The target is a TF-B3 domain-containing protein from Saliceae, possibly just one domain of it: MENFTKKLDSTDVQRRLTLPENCLKDFPKDHEANLKFKDEEGQVWTFRCRVSPGRSSKPALSGDWFSFVRKKGLSTGDVIVIISDKEKDVAAGEHFKIKIKKSASTHHQN

The starting binder is a nanobody: DVQLVESGGGLVQPGGSLRLSCAASESINIFNAMAWYRQGPGEQRELVAVIFTEELTYYADSVKGRFTISRDNAKNMVYLLMSNLRPEDTAVYYCNRGAQGPWGQGTQVTVSS

Folding the sequences together gives this model.
Amino acid sequence: MENFTKKLDSTDVQRRLTLPENCLKDFPKDHEANLKFKDEEGQVWTFRCRVSPGRSSKPALSGDWFSFVRKKGLSTGDVIVIISDKEKDVAAGEHFKIKIKKSASTHHQN
Amino acid sequence: DVQLVESGGGLVQPGGSLRLSCAASESINIFNAMAWYRQGPGEQRELVAVIFTEELTYYADSVKGRFTISRDNAKNMVYLLMSNLRPEDTAVYYCNRGAQGPWGQGTQVTVSS
């Protein structure tokens, strides 16, 4: 079982979840896919992954991402964990799982 | 550093099939794409296929429809299933992430009648 853990920064909560700089750089031309993420409540979210050569080399997840942030009340400093554990859901097919760890320090008066 | 070890090459006839394997020495981040490259005699190394997920892959035009890249993150493995092989597929095949060194020794594929 492999996972991805990130402490969210301001870009993540305001726009799109940025991924590590070189993780998709092998793609030689524009590519995109809709990836399925299942949260801890069983809801499936579709995050759009787009790869463009010659950009910052930092790909990102968009699509339902901003709705996910708002629905879960995510703030800068919260932690997400994405898991590729392929407990296959026959009806939904293969998906990632996404978990949230709220930070005590993200409780802030705004 | 993650070390990548390629295997599964060999001598096959045109039209034959081979499955190459790439074993990683440690877990690969689920958001790292993995790729196969090849280098024929006297040629530069060229990209063959890339996989992020089954829904986000790339194939060079010369291998589309004949080669399939896959990965098993639980086993730290990447595969290249090669079908309908042609003499021009003869090369040393390398697995890599990010097209950066160090490159492994590769695995030789020779397609000859």
């Amino acid at each position: 079982m492999e996972n991805f853990t990130k402490k969210l920064d301001s870009t993540d909560v305001q726009r799109r979840l940025t991924l590590p700089e070189n993780c998709l750089k092998d793609f030689p031309k524009d590519h995109e896919a809709n990836l399925k993420f299942k949260d801890e409540e069983g809801q499936v979210w579709t995050f759009r992954c787009r790869v463009s050569p010659g950009r910052s080399s930092k790909p990102a997840l968009s699509g339902d991402w901003f709705s996910f942030v708002r629905k879960k009340g995510l703030s800068t400093g919260d932690v997400i964990v994405i898991i590729s554990d392929k407990e296959k859901d026959v009806a939904a097919g293969e998906h990632f799982k996404i978990k949230i760890k709220k930070s005590a320090s993200t409780h802030h008066q705004n | 550093d993650v070390q990548l070890v390629e295997s599964g090459g060999g001598l096959v006839q045109p039209g034959g099939s081979l499955r190459l394997s790439c074993a990683a020495s440690e877990s690969i981040n689920i958001f790292n794409a993995m790729a196969w490259y090849r280098q024929g005699p006297g040629e530069q190394r060229e990209l063959v296929a890339v996989i992020f997920t089954e829904e986000l892959t790339y194939y060079a035009d010369s291998v589309k429809g004949r080669f399939t890249i896959s990965r098993d993150n639980a086993k730290n493995m990447v595969y290249l299933l090669m079908s309908n092989l042609r003499p021009e597929d003869t090369a040393v095949y390398y697995c890599n992430r990010g097209a950066q060194g160090p490159w492994g020794q590769g695995t030789q594929v020779t397609v000859s009648s």

The site includes the target's N-terminal residues, nonpolar side chains such as Phe4, Leu19, Leu35, Ile82 and Phe96, and a loop running from Asn22 to His31. Nanobody positions are numbered sequentially, without an antibody numbering scheme. Nothing here has been tested at the bench: structures and binding effects are all model predictions. Each design is compared with the parent sequence, meaning the best one so far.

What happens on changing glutamate 54 to arginine? This CDR2 residue sits near the like-charged target Glu94. The substitution is computed to be unfavorable. Arginine forms a salt bridge and a backbone hydrogen bond with Glu94, but binder Phe52 loses target Leu35. That nonpolar contact may be worth more than the charge pair.

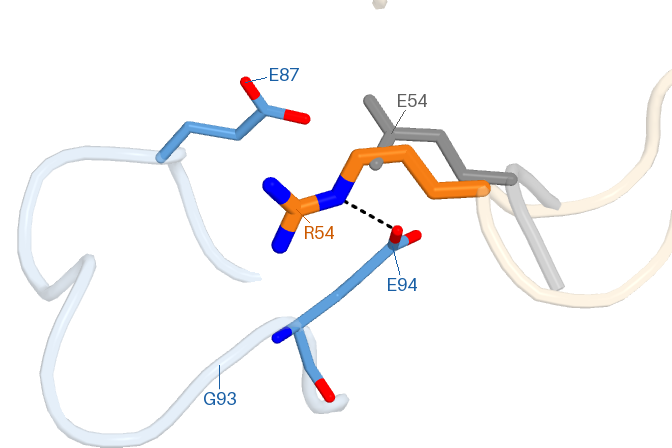
Glutamate 54 to arginine near target Glu94, with the old side chain gray, the new one orange and target residues blue. Here and below, any dashes link polar atoms that lie close in one sampled model; the description keeps to bonds found in a majority of the models.

How about alanine 33 to proline, in CDR1? The alanine rests on target Leu24 and makes a backbone-to-backbone hydrogen bond with Cys23. This design is computed to be strongly unfavorable, with no reliable binding pose. Proline lacks an amide hydrogen and restricts the backbone, either of which could break that pairing.

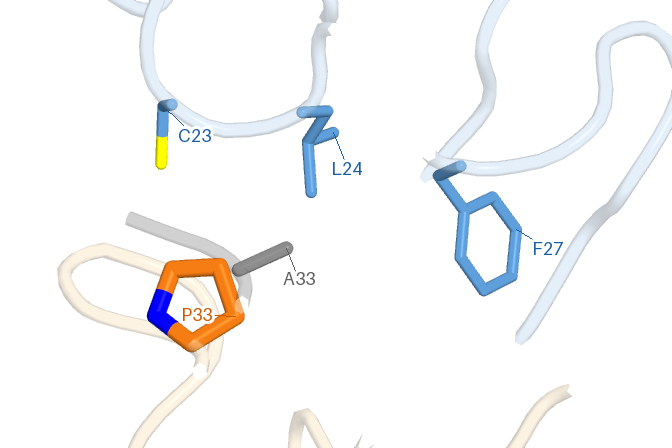
Alanine 33 to proline, with target Cys23, Leu24 and Phe27.

Next door, what does asparagine 32 to glutamine do? The asparagine only grazes target Cys23. The change is computed to be favorable and enters the parent sequence. Glutamine hydrogen-bonds to the Cys23 backbone, probably thanks to its extra methylene, although CDR3 gives up its contacts with target Lys25.

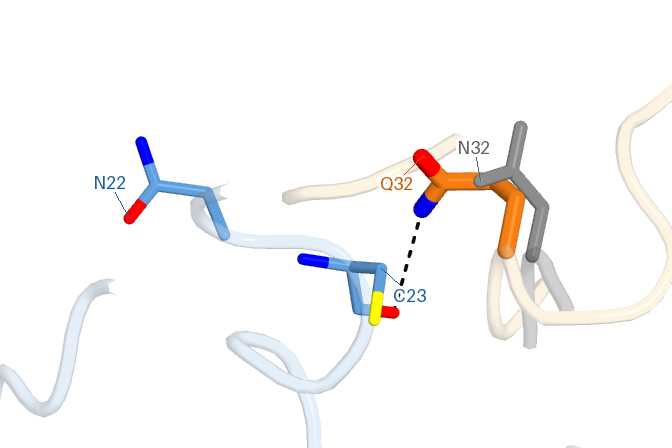
Asparagine 32 to glutamine, with target Asn22 and Cys23.

What if we change isoleucine 30 to leucine and glutamine 32 to leucine? Ile30 nestles against target Phe4, Ile82, Ser84 and Phe96, while Gln32 bonds to Cys23. The pair is computed to be highly unfavorable, leaving the pose uncertain. Leucine cannot make glutamine's hydrogen bond, and its different branching may fit poorly at 30. Either could be responsible.

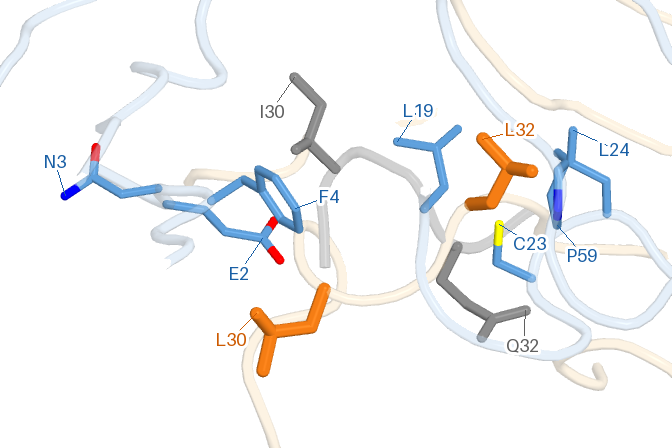
Leucines at 30 and 32, overlaid on the parent pose near target Phe4 and Cys23.

How does CDR1 respond to asparagine 29 to serine with phenylalanine 31 to tyrosine? Asn29 has a backbone hydrogen bond with target Glu2, and Phe31 lies among target Phe4, Leu19, Phe37 and Ile82. The result is computed to be strongly unfavorable. Serine holds no stable contact. Tyrosine keeps Phe4 but trades the other partners for Pro20 and the Thr5 backbone, suggesting that its hydroxyl suits the greasy pocket poorly, though serine may share the blame.

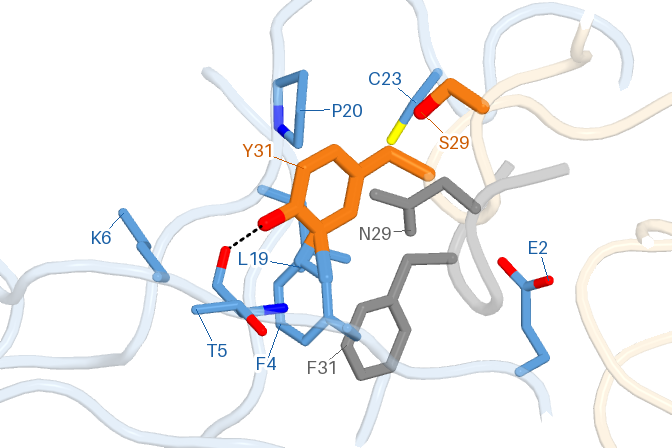
Asparagine 29 to serine and phenylalanine 31 to tyrosine, with target Glu2, Phe4, Thr5 and Pro20.

And isoleucine 28 to phenylalanine, together with threonine 53 to valine? Ile28 in CDR1 bonds through its backbone to target Glu2, and Thr53 in CDR2 touches target Leu35 and Phe96. This combination is computed to be very unfavorable. With no dependable pose, there are no contacts to explain why.

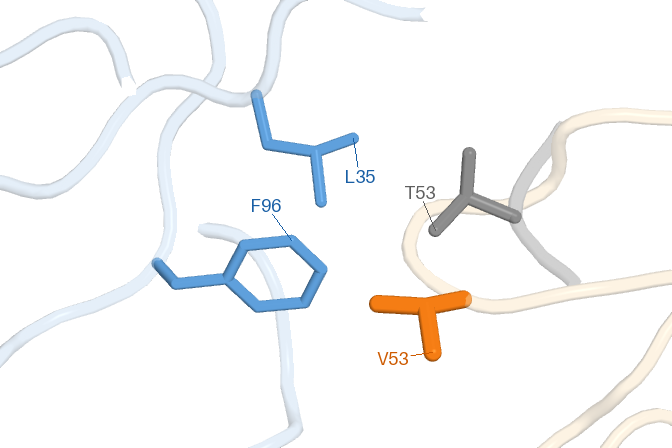
Threonine 53 to valine, overlaid on the parent pose beside target Leu35 and Phe96.

What comes of phenylalanine 31 to leucine plus leucine 56 to phenylalanine? Phe31 occupies the pocket by target Phe4, while Leu56 in CDR2 meets target Phe27, His31 and Ala33. The exchange is computed to be favorable, and both substitutions are kept. Leu31 retains Phe4, Leu19 and Ile82 and swaps Phe37 for Phe96. Phe56 additionally reaches Glu32, Leu35 and Cys49. A flexible aliphatic group may suit the first pocket and a broad ring the second, but their contributions cannot be separated.

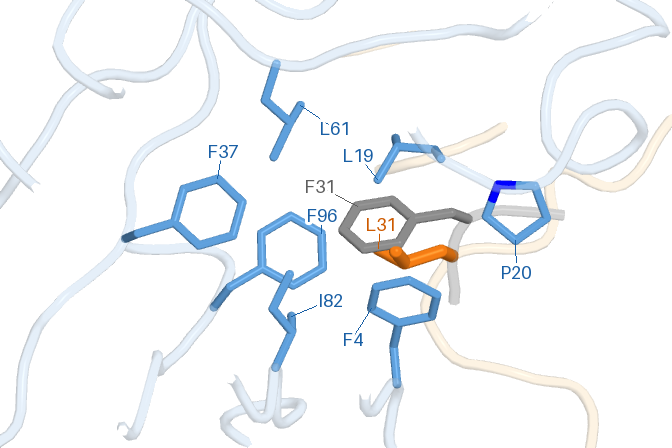
Phenylalanine 31 to leucine, with target Phe4, Leu19, Ile82 and Phe96.

What follows from isoleucine 30 to glycine and phenylalanine 52 to tyrosine? Ile30 now spans the target's N-terminus, Ser84 and Phe96, and Phe52 in CDR2 sits against target Leu24, Phe27, Leu35 and Phe96. The design is computed to be sharply unfavorable and settles into no clear pose. Glycine probably leaves a cavity, while tyrosine brings a hydroxyl into nonpolar surroundings.

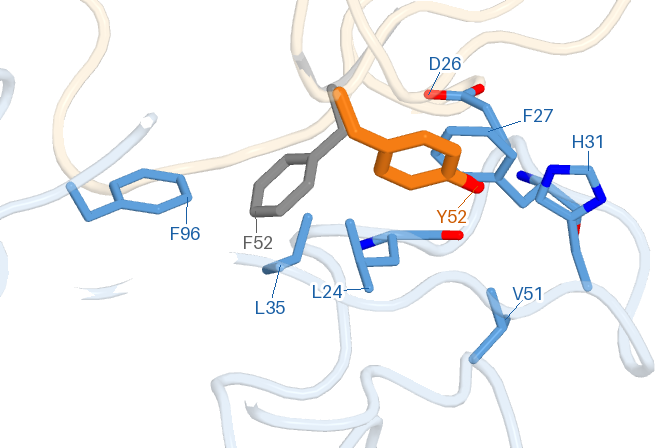
Phenylalanine 52 to tyrosine, overlaid on the parent pose near target Leu24, Phe27, Leu35 and Phe96.

How do isoleucine 51 to threonine and glycine 98 to tyrosine fare? Ile51 in CDR2 just brushes target Phe27, and the backbone of Gly98 in CDR3 hydrogen-bonds to target Asp26. Together they are computed to be strongly unfavorable, with the pose unresolved. Tyrosine may crowd the target loop, or threonine may unsettle the nanobody's own packing.

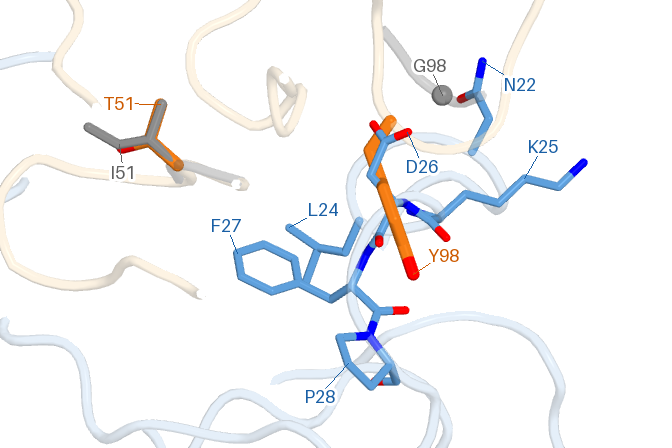
Isoleucine 51 to threonine and glycine 98 to tyrosine, overlaid on the parent pose by target Asp26 and Phe27.

What about tyrosine 58 to aspartate and glutamine 100 to glutamate? Tyr58 in CDR2 covers target Phe27, Pro28 and His31, whereas Gln100 in CDR3 hardly reaches target Asn22. These substitutions are computed to be unfavorable. Glu100 hydrogen-bonds to Asn22, but Asp58 loses His31, and binder Gln32 no longer packs against target Cys23. The new bond may not repay the lost packing.

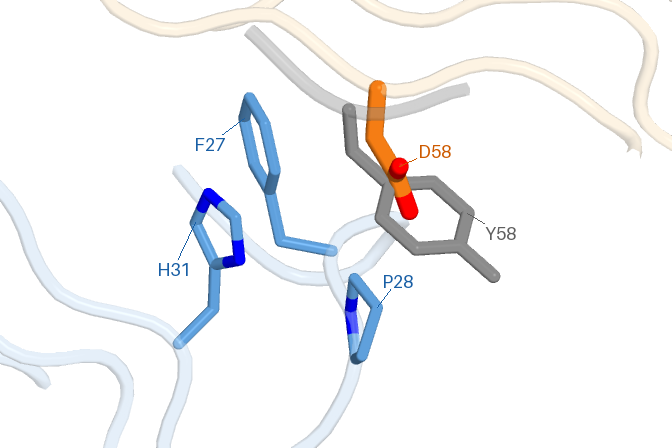
Tyrosine 58 to aspartate, with target Phe27, Pro28 and His31.

What is the effect of alanine 35 to tyrosine? This CDR1 alanine touches target Asp26. The substitution is computed to be about neutral and is not retained. Tyrosine hydrogen-bonds to the backbone of target Lys25, Asp26 and Phe27, but binder Gln32, Val50 and Phe52 each lose some packing. Gains and losses seem to cancel.

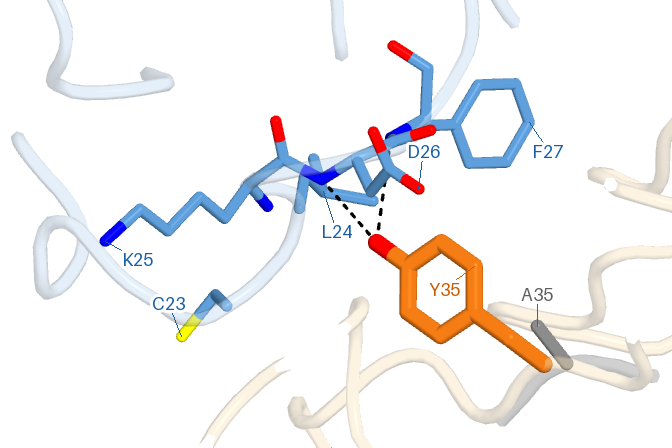
Alanine 35 to tyrosine, with target Lys25, Asp26 and Phe27.

Does alanine 99 to aspartate matter? Ala99 in CDR3 bonds to target Asp26 through its backbone. The effect is computed to be negligible, so the parent sequence stands. The bond survives despite the like charges, suggesting that the main chain does the work here.

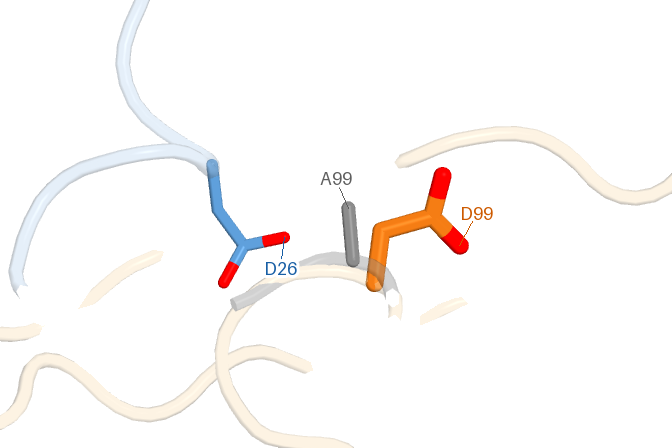
Alanine 99 to aspartate, beside target Asp26.

What happens with phenylalanine 56 to tryptophan and alanine 99 to glycine? Phe56 contacts target Phe27, His31, Glu32, Ala33, Leu35 and Cys49, and Ala99 holds Asp26. This design is computed to be favorable and becomes the parent sequence. Tryptophan lets go of Leu35 but adds Leu24 and Val51, while glycine preserves the backbone bond. The wider ring is a plausible source of the gain, though glycine may contribute.

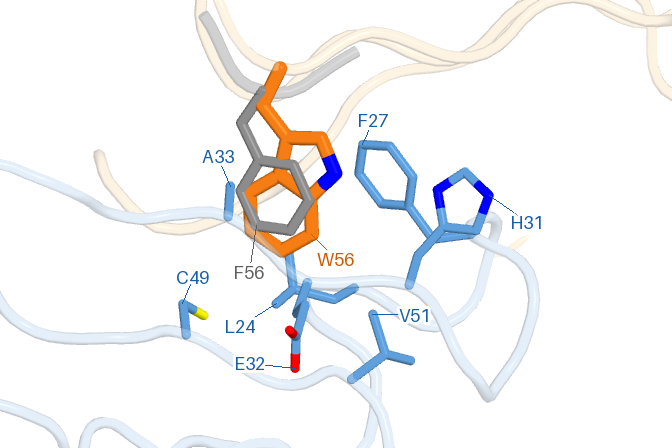
Phenylalanine 56 to tryptophan, with target Leu24, Phe27, His31, Cys49 and Val51.

How about serine 27 to tyrosine with phenylalanine 52 to tryptophan? Ser27 in CDR1 touches target Met1 and Glu2 and hydrogen-bonds to the Met1 backbone. Phe52 lies between target Leu24, Phe27, Leu35 and Phe96. The pair is computed to be highly unfavorable. Tyr27 drops the hydrogen bond. Trp52 trades Phe96 for Leu19, Ala33 and Cys49, while binder Leu31 loses target Leu19 and Ile82. The larger ring may be displacing CDR1 from its pocket.

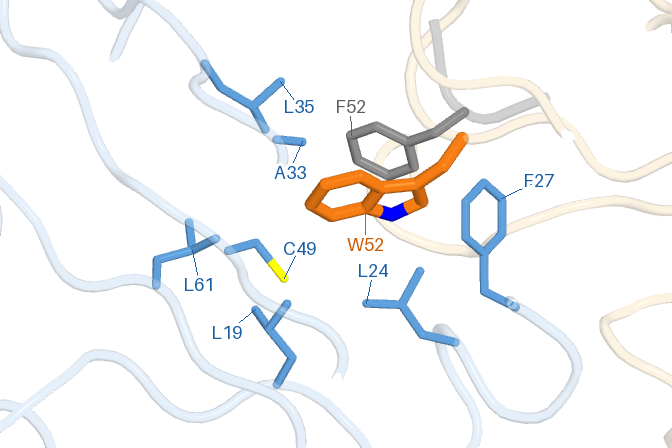
Phenylalanine 52 to tryptophan, with target Leu19, Leu24, Phe27 and Leu35.

What does threonine 53 to valine do alone? The threonine currently touches target Phe96. This substitution is computed to be strongly unfavorable. Valine keeps Phe96 and adds Leu35, yet binder Ser27 and Ile28 lose contacts at the target's N-terminus. The local packing does not explain the penalty; perhaps threonine's hydroxyl helps shape CDR2.

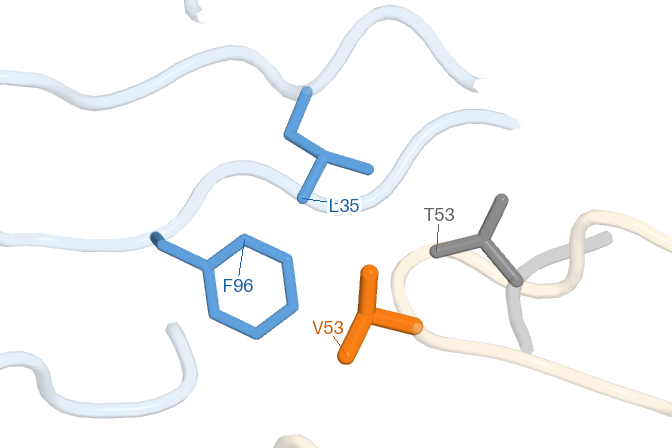
Threonine 53 to valine, with target Leu35 and Phe96.

And asparagine 29 to aspartate with tyrosine 58 to asparagine? Asn29 touches target Phe4 and hydrogen-bonds to the Asn3 backbone, while Tyr58 covers target Phe27, Pro28 and His31. The outcome is computed to be very unfavorable. Asp29 loses the bond, plausibly because it lacks a side-chain donor, and binder Ser27 releases target Met1 and Glu2. Asn58, like aspartate there, misses His31. Both substitutions could contribute.

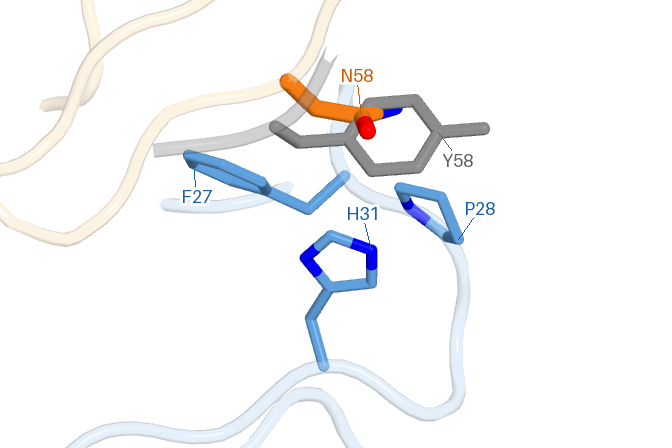
Tyrosine 58 to asparagine, with target Phe27, Pro28 and His31.

What results from valine 50 to isoleucine and glycine 98 to leucine? Val50 in CDR2 rests on target Asp26 and Phe27, and Gly98 bonds to Asp26. The design is computed to be strongly unfavorable, without a trustworthy pose. Both replacements of Gly98 end this way, suggesting little room there, though neither is made alone.

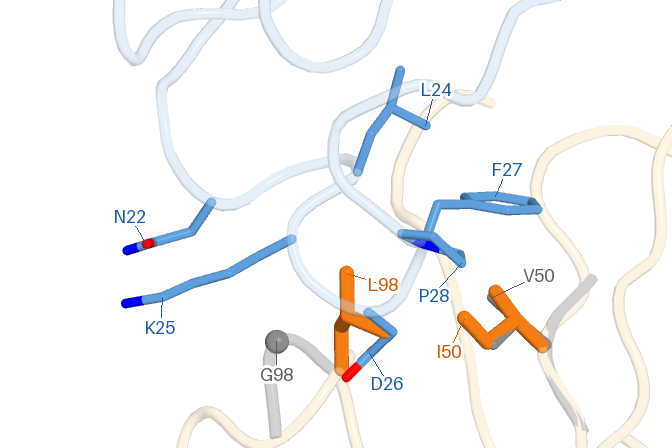
Valine 50 to isoleucine and glycine 98 to leucine, overlaid on the parent pose by target Asp26 and Phe27.

How does tryptophan 56 to valine compare? The indole stretches across target Leu24, Phe27, His31, Glu32, Ala33, Cys49 and Val51. The substitution is computed to be unfavorable. Valine reaches only Phe27 and Ala33, supporting the idea that this surface rewards a large ring.

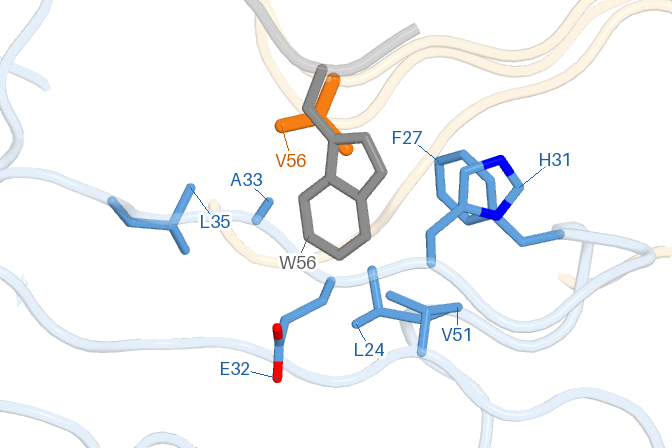
Tryptophan 56 to valine, with target Leu24, Phe27, His31 and Ala33.

The best design carries phenylalanine 31 to leucine, asparagine 32 to glutamine, leucine 56 to tryptophan and alanine 99 to glycine. It is computed to be far more favorable than the start, with a confidently modelled interface: DVQLVESGGGLVQPGGSLRLSCAASESINILQAMAWYRQGPGEQRELVAVIFTEEWTYYADSVKGRFTISRDNAKNMVYLLMSNLRPEDTAVYYCNRGGQGPWGQGTQVTVSS

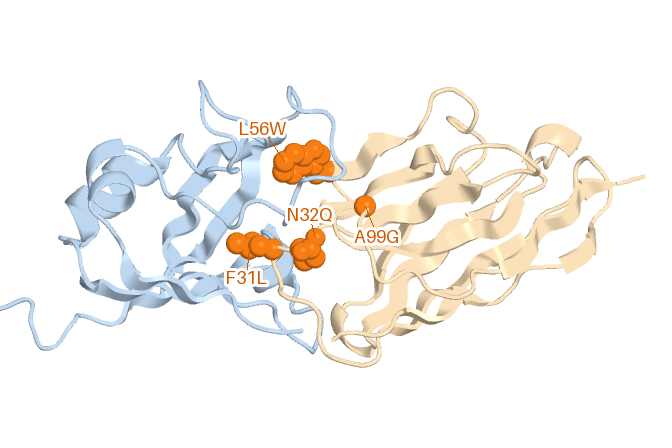
The final complex, with the target pale blue, the binder pale orange and substituted side chains as orange spheres.

For this target, the predictions favor nonpolar side chains of well-matched size: Ile30 and Leu31 against target Phe4, Ile82 and Phe96, Phe52 against Leu24 and Leu35, and broad aromatics at 56 and 58 around Phe27 and His31. Hydrogen bonds frame this core. Binder residues 27 to 30 hold the target's N-terminal backbone, Gln32 and Ala33 hold Cys23, and Tyr37, Gly98 and Gly99 hold Asp26.

The predictions argue against proline at 33, valine at 53 or 56, and arginine at 54. Less directly, since the evidence comes from paired substitutions, they discourage bulk at 98, enlarging Phe52, adding a hydroxyl at 31, and replacing Asn29, Ile30 or Tyr58. A new contact tends to be favored only when the existing core stays in place.